# Designing a minibinder for a YlbF/YmcA protein

The surface this binder covers is mostly helical, with hydrophobic patches, polar side chains between them and a short tail at one end. It belongs to the Bacillota protein annotated as control of competence regulator ComK, YlbF/YmcA, and the sequence may represent just one domain.

Target: MVEVENELYVLVEAVKHSNIYKEYDRCKKTLKADPELFRRVNVFRIESYKLNRQPDDGTLQDRLEKFQADNLELTEEPRVRAFLDAELGLCRMIQEINTRLVRGIDFE

Starting binder, 93 residues: MSEFDILDKLLKELKELIEEVEKTSASEEEKEFMKAILYFSLEHGEFMSKLLRLHANVGNKKEVLEILKEAIQDIKIIKKFVKKFIKKVKEEQ

Folding the sequences together gives this model.
Amino acid sequence: MVEVENELYVLVEAVKHSNIYKEYDRCKKTLKADPELFRRVNVFRIESYKLNRQPDDGTLQDRLEKFQADNLELTEEPRVRAFLDAELGLCRMIQEINTRLVRGIDFE
Amino acid sequence: MSEFDILDKLLKELKELIEEVEKTSASEEEKEFMKAILYFSLEHGEFMSKLLRLHANVGNKKEVLEILKEAIQDIKIIKKFVKKFIKKVKEEQ
């Protein structure tokens, strides 16, 4: 670990200083400043996760569409939308870092 | 089969490969290296499975799918490499 520890530290600091991470952090703090809204978002995310894991008995797509429609007021609230978009942006950056590691290291 | 189902199946296959690597006649150093690569890929895939599923129902399906497909491809690269290692070790016995 010593051989690349400094480089890992630099990478983590670069991520934290990125505009993507700063936007994610700002959006998260804004959402947390309204604890009831933050709680509703967390409940929504848990229920979304559970629903997306259900086996498809022929009705899953309809249930997913209804779930999205039922929660549209929450997911389109400006602070909630900004947080969800920022979190997905951070997820894309993390995935791109993983791609560069996997495809840049010649395992052959 | 959805891309989430593909990812979950790949994660199960990675867990099985960890066991297969341990059963080979390869050196302890080679086994630990292969298992480290597999655990890296497994943790990445489990993180992506959880996070992307949270976003699947918020109107950004295209971006979620694009990220998910990249994760799947990276995991397939690791799976292929480790399977090739296992085959090579067996042929040298």

The structures and binding effects described here, however plausible, are computed and have not been measured. The binder meets the target through its second and third helices and the loop between them. Every swap is in the binder, and each design is made from and compared with the best design so far.

## 1. V58S

How does V58S alter the predicted interaction? Loop residue V58 rests against target F44 and L84, and its backbone hydrogen-bonds to target R81.

The interaction is enhanced, and S58 is carried forward. Serine keeps the backbone bond and gives up the hydrophobic contacts, while binder N57 gains a hydrogen bond to target N52. A small polar residue may let the loop settle more comfortably.

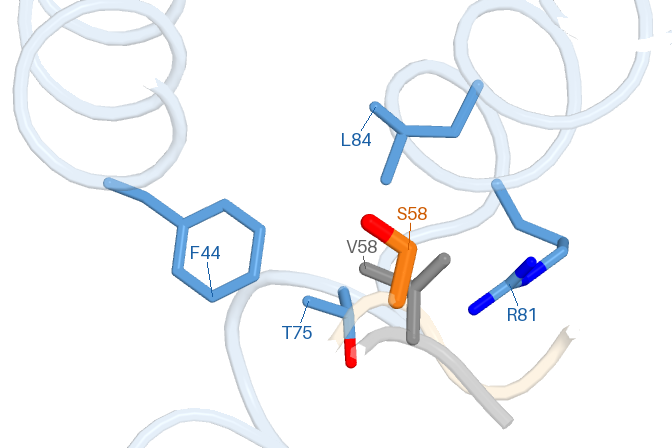
V58S beside target F44, T75, R81 and L84, with the old side chain gray, the new one orange and target residues blue. Each close-up shows one of several predicted models, with close polar atoms joined by dashes; the text goes by what most predictions agree on, which may be fewer bonds.

## 2. E63D + Q73R + F81Y

Are these swaps bad news for predicted binding? In helix 3, E63 touches target L88 and forms a salt bridge with R92. Q73 grazes target R103, and F81 lies against target F107.

They are neither good nor bad, and are not kept. D63 retains the salt bridge and Y81 the aromatic contact, while R73 brings a like charge close to target R103. Preserving the main interactions probably explains the tie.

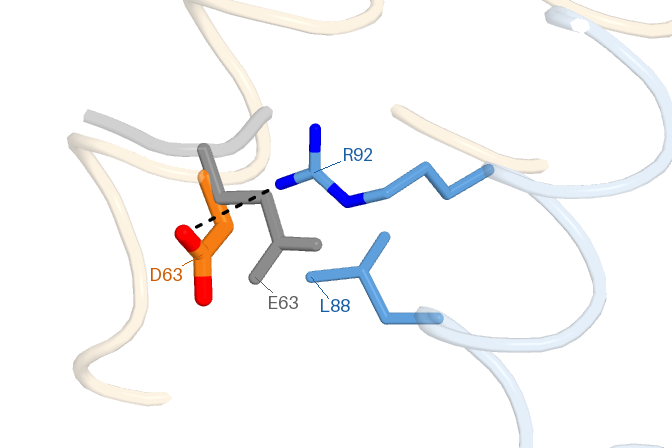
E63D with target L88 and R92.

## 3. F40Y + L51I + H55L + K80R

Briefly, what happens to modelled binding? In helix 2, F40 touches target N98 and L101, L51 touches E87 and C91, and H55 lies against L84, E87 and L88, hydrogen-bonding to E87. K80 in helix 3 has no lasting partner.

It improves, and all four swaps are carried forward. Y40 hydrogen-bonds to target N98, and R80 forms a salt bridge with E108. I51 keeps target C91, and L55 keeps E87 and L88 without the hydrogen bond. The new polar links may help, but no single swap can be credited.

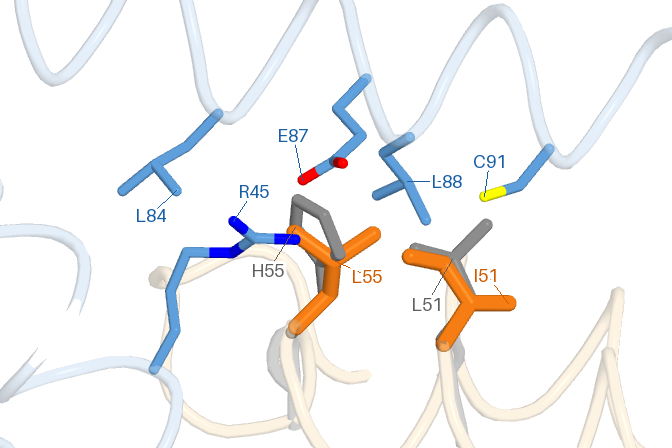
H55L and L51I with target R45, L84, E87, L88 and C91.

## 4. L55N + N60Y + D74E

What do these swaps do to predicted affinity? L55 covers target E87 and L88, and loop residue N60 also meets L88. D74 in helix 3 hydrogen-bonds to target Q95, N98 and T99 and pairs with R103.

They lower it sharply and are dropped. N55 bonds to target E87 but leaves L88, and Y60 adds a bond to D85. The longer E74 keeps the salt bridge but loses the hydrogen bonds. Less hydrophobic cover at 55 and a poorer fit at 74 are both possible causes.

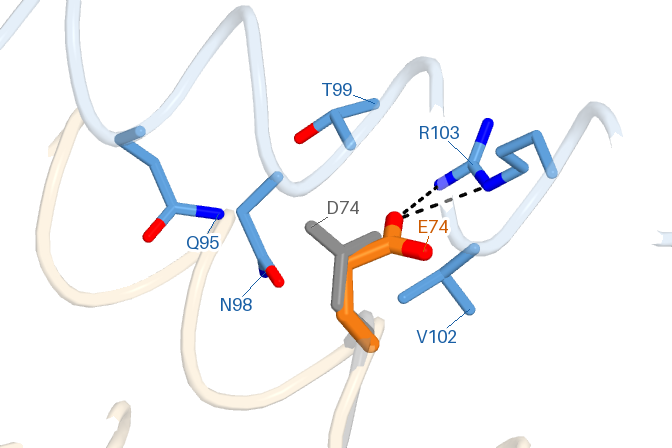
D74E with target Q95, N98, T99, V102 and R103.

## 5. Y40F + L55M + E70M

Does this set bring a predicted gain in affinity? Y40 bonds to target N98, and L55 sits against E87 and L88. E70 in helix 3 touches target Q95 and pairs with R92.

No, affinity is about unchanged, and the set is not kept. F40 still touches target N98 and L101, M55 extends to C91, and M70 lies along Q95 and E96. Added packing may offset the lost polar links, neither of which appears essential.

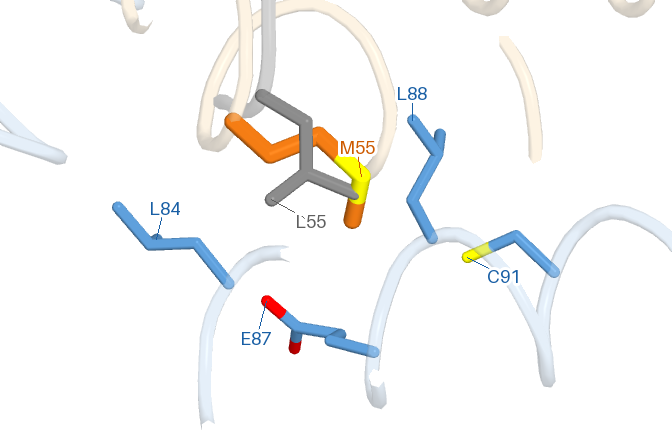
L55M with target L84, E87, L88 and C91.

## 6. I37V + H44S + S58Q + I78L

How is the modelled interaction altered? I37 touches target F107, and I78 touches V102 and F107. H44, midway along helix 2, hydrogen-bonds to target Q95 and N98, while S58 meets R81 and L84.

It is greatly diminished, so the swaps are discarded. V37 and L78 keep their partners, but S44 only skims target N98, and Q58 leaves R81 and L84 for Q68. The lost histidine bonds and altered loop contacts are the likeliest causes.

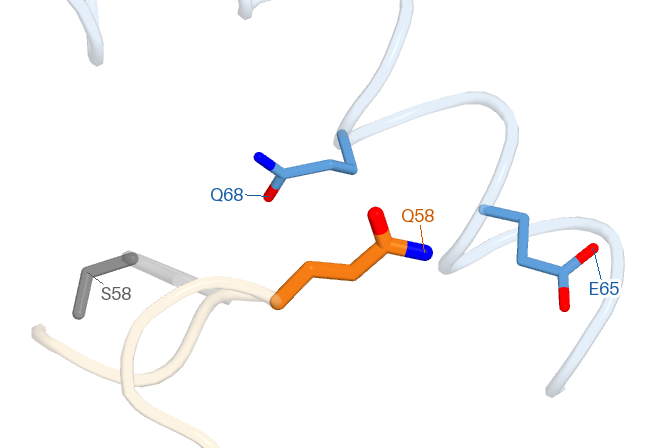
S58Q with target E65 and Q68, the old binder overlaid on the new pose.

## 7. N57T

Is N57T bad news for predicted binding? This loop asparagine hydrogen-bonds to target S48 and N52 and touches F67.

It is neither good nor bad, and N57 stays. Threonine keeps target S48 and F67, loses the bond to N52 and picks up L64. A hydrophobic contact seems to compensate for a polar one.

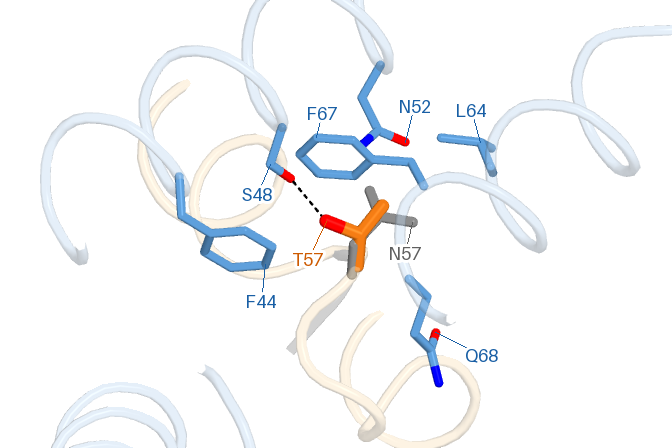
N57T with target F44, S48, N52, L64, F67 and Q68.

## 8. L54M + N57M + E63G

In short, how does computed binding respond? L54, near the end of helix 2, lies against target R45 and Y49. N57 meets target S48, N52 and F67, and E63 touches L88 and pairs with R92.

It improves, and all three swaps enter the best design so far. M57 spreads across target F44, S48, L64, F67 and Q68, while M54 keeps R45 and Y49. Both bond to target S48 through the backbone, and G63 gives up the salt bridge. Flexible methionine filling a largely hydrophobic pocket is a plausible explanation, though the swaps are not tested separately.

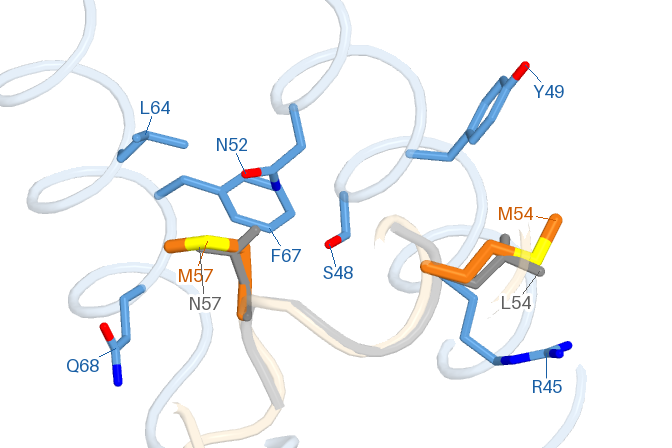
N57M and L54M with target R45, S48, Y49, N52, L64, F67 and Q68.

## 9. R53L + L55V + I67A + E70P

What does this combination do to expected affinity? Binder R53 meets target Y49, N52 and R53, with hydrogen bonds involving S48 and N52. L55 covers target E87 and L88, I67 in helix 3 spans L88, C91, R92 and Q95, and E70 now pairs with R103.

Affinity falls steeply, and nothing is kept. L53 loses the hydrogen bonds, V55 retains only target L88, and A67 only R92. P70 hardly reaches the target. Smaller side chains probably leave gaps, and proline may distort helix 3.

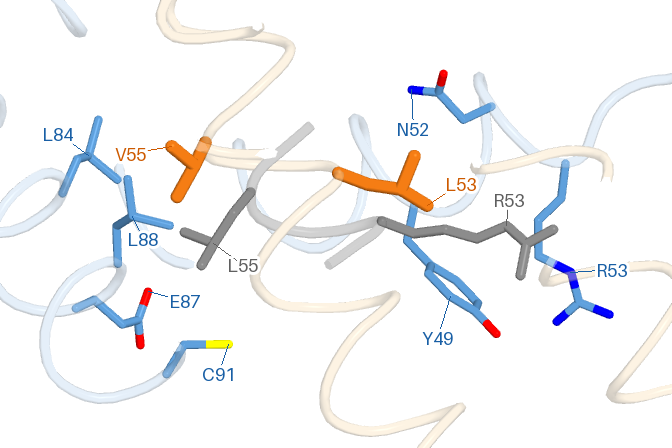
R53L and L55V with target Y49, N52, R53, L84, E87, L88 and C91.

## 10. K50L + A71H + I78P + K84L

Is a gain in affinity predicted here? K50 in helix 2 touches target Y49. In helix 3, A71 and K84 brush target Q95 and E108 respectively, and I78 sits against V102 and F107.

No, affinity is much reduced, and the swaps are dropped. L50 and L84 change little at the interface, and H71 gains a bond to target Q95. P78 loses target F107 and nearly all contact with V102. Proline is the main suspect, since it also interrupts a helix's backbone hydrogen bonding.

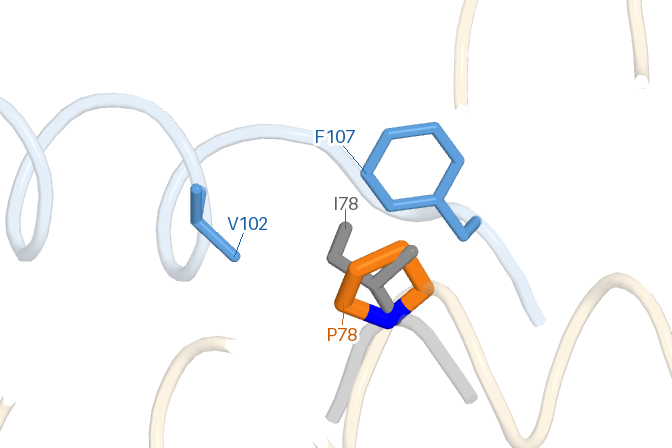
I78P with target V102 and F107.

## 11. H44A + M54F + G59F + F81W

How do these swaps change the predicted interaction? H44 bonds to target Q95 and N98, and M54 touches R45 and Y49. Loop residue G59 grazes target Q68 and R81, and F81 meets F107.

The interaction is diminished, and the set is left behind. F54 adds target I46, F59 reaches R81 and D85, and W81 adds V102. However, A44 cannot make the histidine's bonds, and binder S58 loses its bond to target R81. The extra aromatic contact apparently fails to cover these losses.

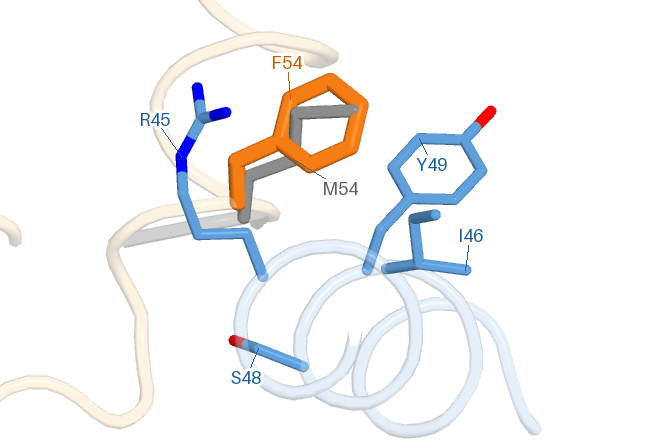
M54F with target R45, I46, S48 and Y49.

## 12. Q73I + D74V + R80Y + F81Y

Are these helix 3 swaps bad news for modelled binding? Q73 skims target R103, and D74 bonds to Q95, N98, T99 and R103. R80 pairs with target E108, and F81 touches F107.

They make little difference and are not adopted. I73 stays peripheral, Y80 loses the salt bridge, and Y81 keeps target F107. V74 trades its polar links for packing against target T99 and V102. Those links therefore look replaceable, and their loss alone may not explain design 4.

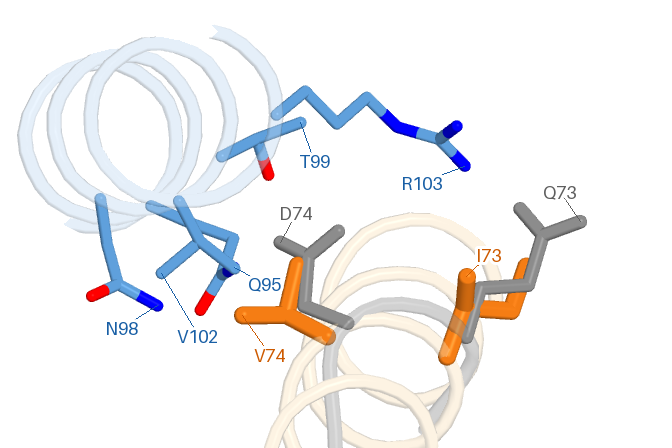
D74V and Q73I with target Q95, N98, T99, V102 and R103.

## 13. L52Q + M54I + L55H + I67V

Briefly, what is the predicted effect on binding? L52 in helix 2 just reaches target L88. M54 meets target R45, S48 and Y49, L55 covers E87 and L88, and I67 spans L88, C91, R92 and Q95.

Binding is badly impaired, and the swaps are discarded. Q52 remains marginal, and H55 regains its bond to target E87. I54 keeps only target R45, while V67 loses L88 and C91. The shorter reach at 54 and 67 probably matters.

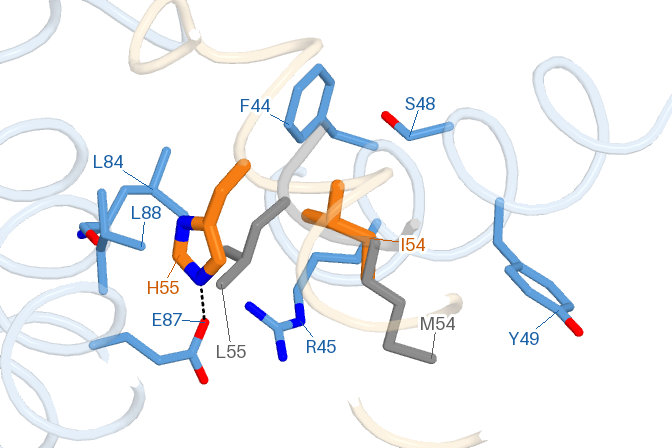
L55H and M54I with target F44, R45, S48, Y49, L84, E87 and L88.

## 14. M48N + I67L + R80H

What do these swaps do to computed affinity? M48 in helix 2 lies against target I94 and Q95, I67 covers the patch from L88 to Q95, and R80 pairs with E108.

They lower it greatly and are not kept. N48 bonds to target Q95 but leaves I94, L67 keeps the same partners, and H80 loses contact. Since design 12 tolerates losing the salt bridge at 80, suspicion falls on the polar residue at 48, although leucine's shape at 67 could contribute.

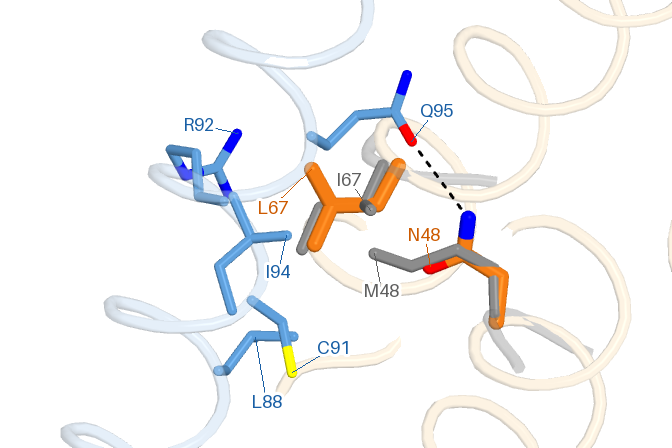
I67L and M48N with target L88, C91, R92, I94 and Q95.

## 15. Y40R + L55V + F81V

Do these swaps give a modelled gain in affinity? Y40 meets target N98 and L101, L55 covers E87 and L88, and F81 rests against F107.

No, they reduce it and are dropped. R40 scarcely reaches target L101, and V55 leaves L88. V81 still touches target F107, but binder I78 no longer does. Thinner hydrophobic cover at several sites is a likely reason.

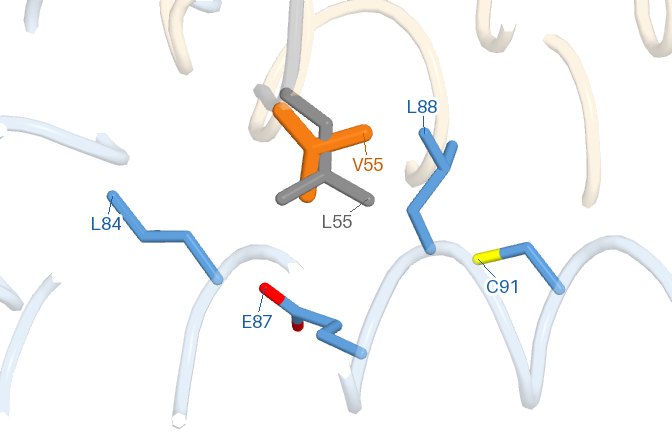
L55V with target L84, E87, L88 and C91.

## 16. I37P + M48L + K50Y + E70Y

How does this set alter the expected interaction? I37 in helix 2 touches target F107, M48 meets I94 and Q95, and K50 meets Y49. E70 touches target Q95 and pairs with R103.

It is severely diminished, and the swaps are not kept. P37 and Y50 retain their partners, but L48 loses target I94, and Y70 makes only glancing contact. Binder H44 also loses its bond to target N98. Proline may disturb helix 2, and leucine may lack methionine's reach.

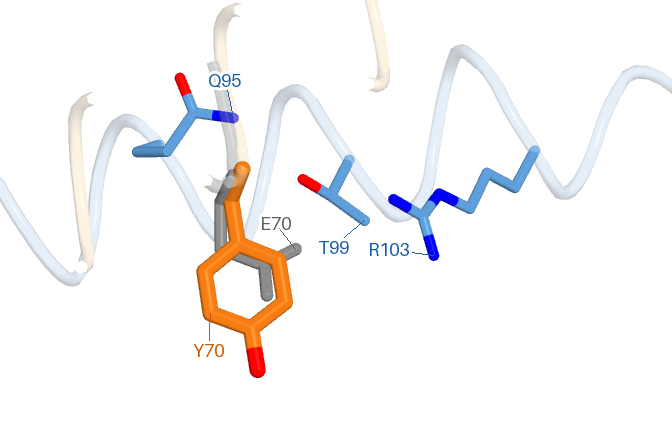
E70Y with target Q95, T99 and R103.

## What the predictions favor

Design 8 is the overall best, predicted to bind far better than the start and with a confidently modelled interface. It carries F40Y + L51I + L54M + H55L + N57M + V58S + E63G + K80R.

Final binder: MSEFDILDKLLKELKELIEEVEKTSASEEEKEFMKAILYYSLEHGEFMSKILRMLAMSGNKKGVLEILKEAIQDIKIIKRFVKKFIKKVKEEQ

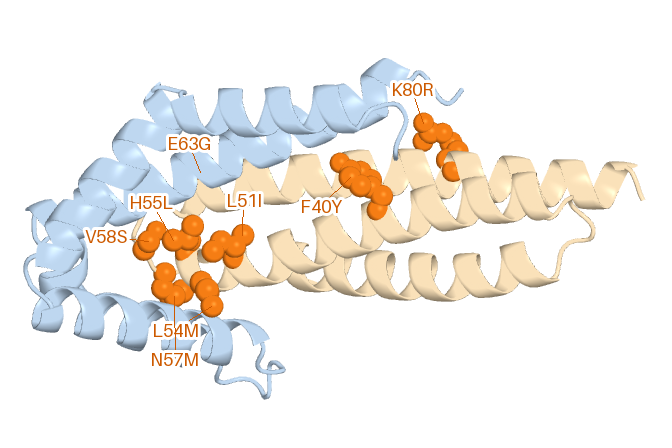
The whole final complex, with the target pale blue, the binder pale orange and side chains that differ from the start as orange spheres.

Around the binder's loop, the predictions favor flexible hydrophobic side chains: M54 against target R45 and Y49, and M57 among F44, L64 and F67. Serine is preferred to valine at 58, the only gain traced to a single swap. The other preferences are inferred from grouped swaps.

In the middle, the models favor leucine or methionine at 55 and isoleucine at 67 over target L88, with I51 against C91 and M48 reaching I94. Binder H44 supplies hydrogen bonds to target Q95 and N98. Farther along, they favor phenylalanine or tyrosine at 40 and 81, with I37, I78 and F81 gathered around target F107.

The salt bridges from binder positions 63, 70, 74 and 80 appear negotiable. The changes to avoid are those that recur in designs predicted to bind less well: prolines within the helices, small residues at 44, replacement of M48, and shorter or polar side chains where 55 and 67 cover the target's hydrophobic surface.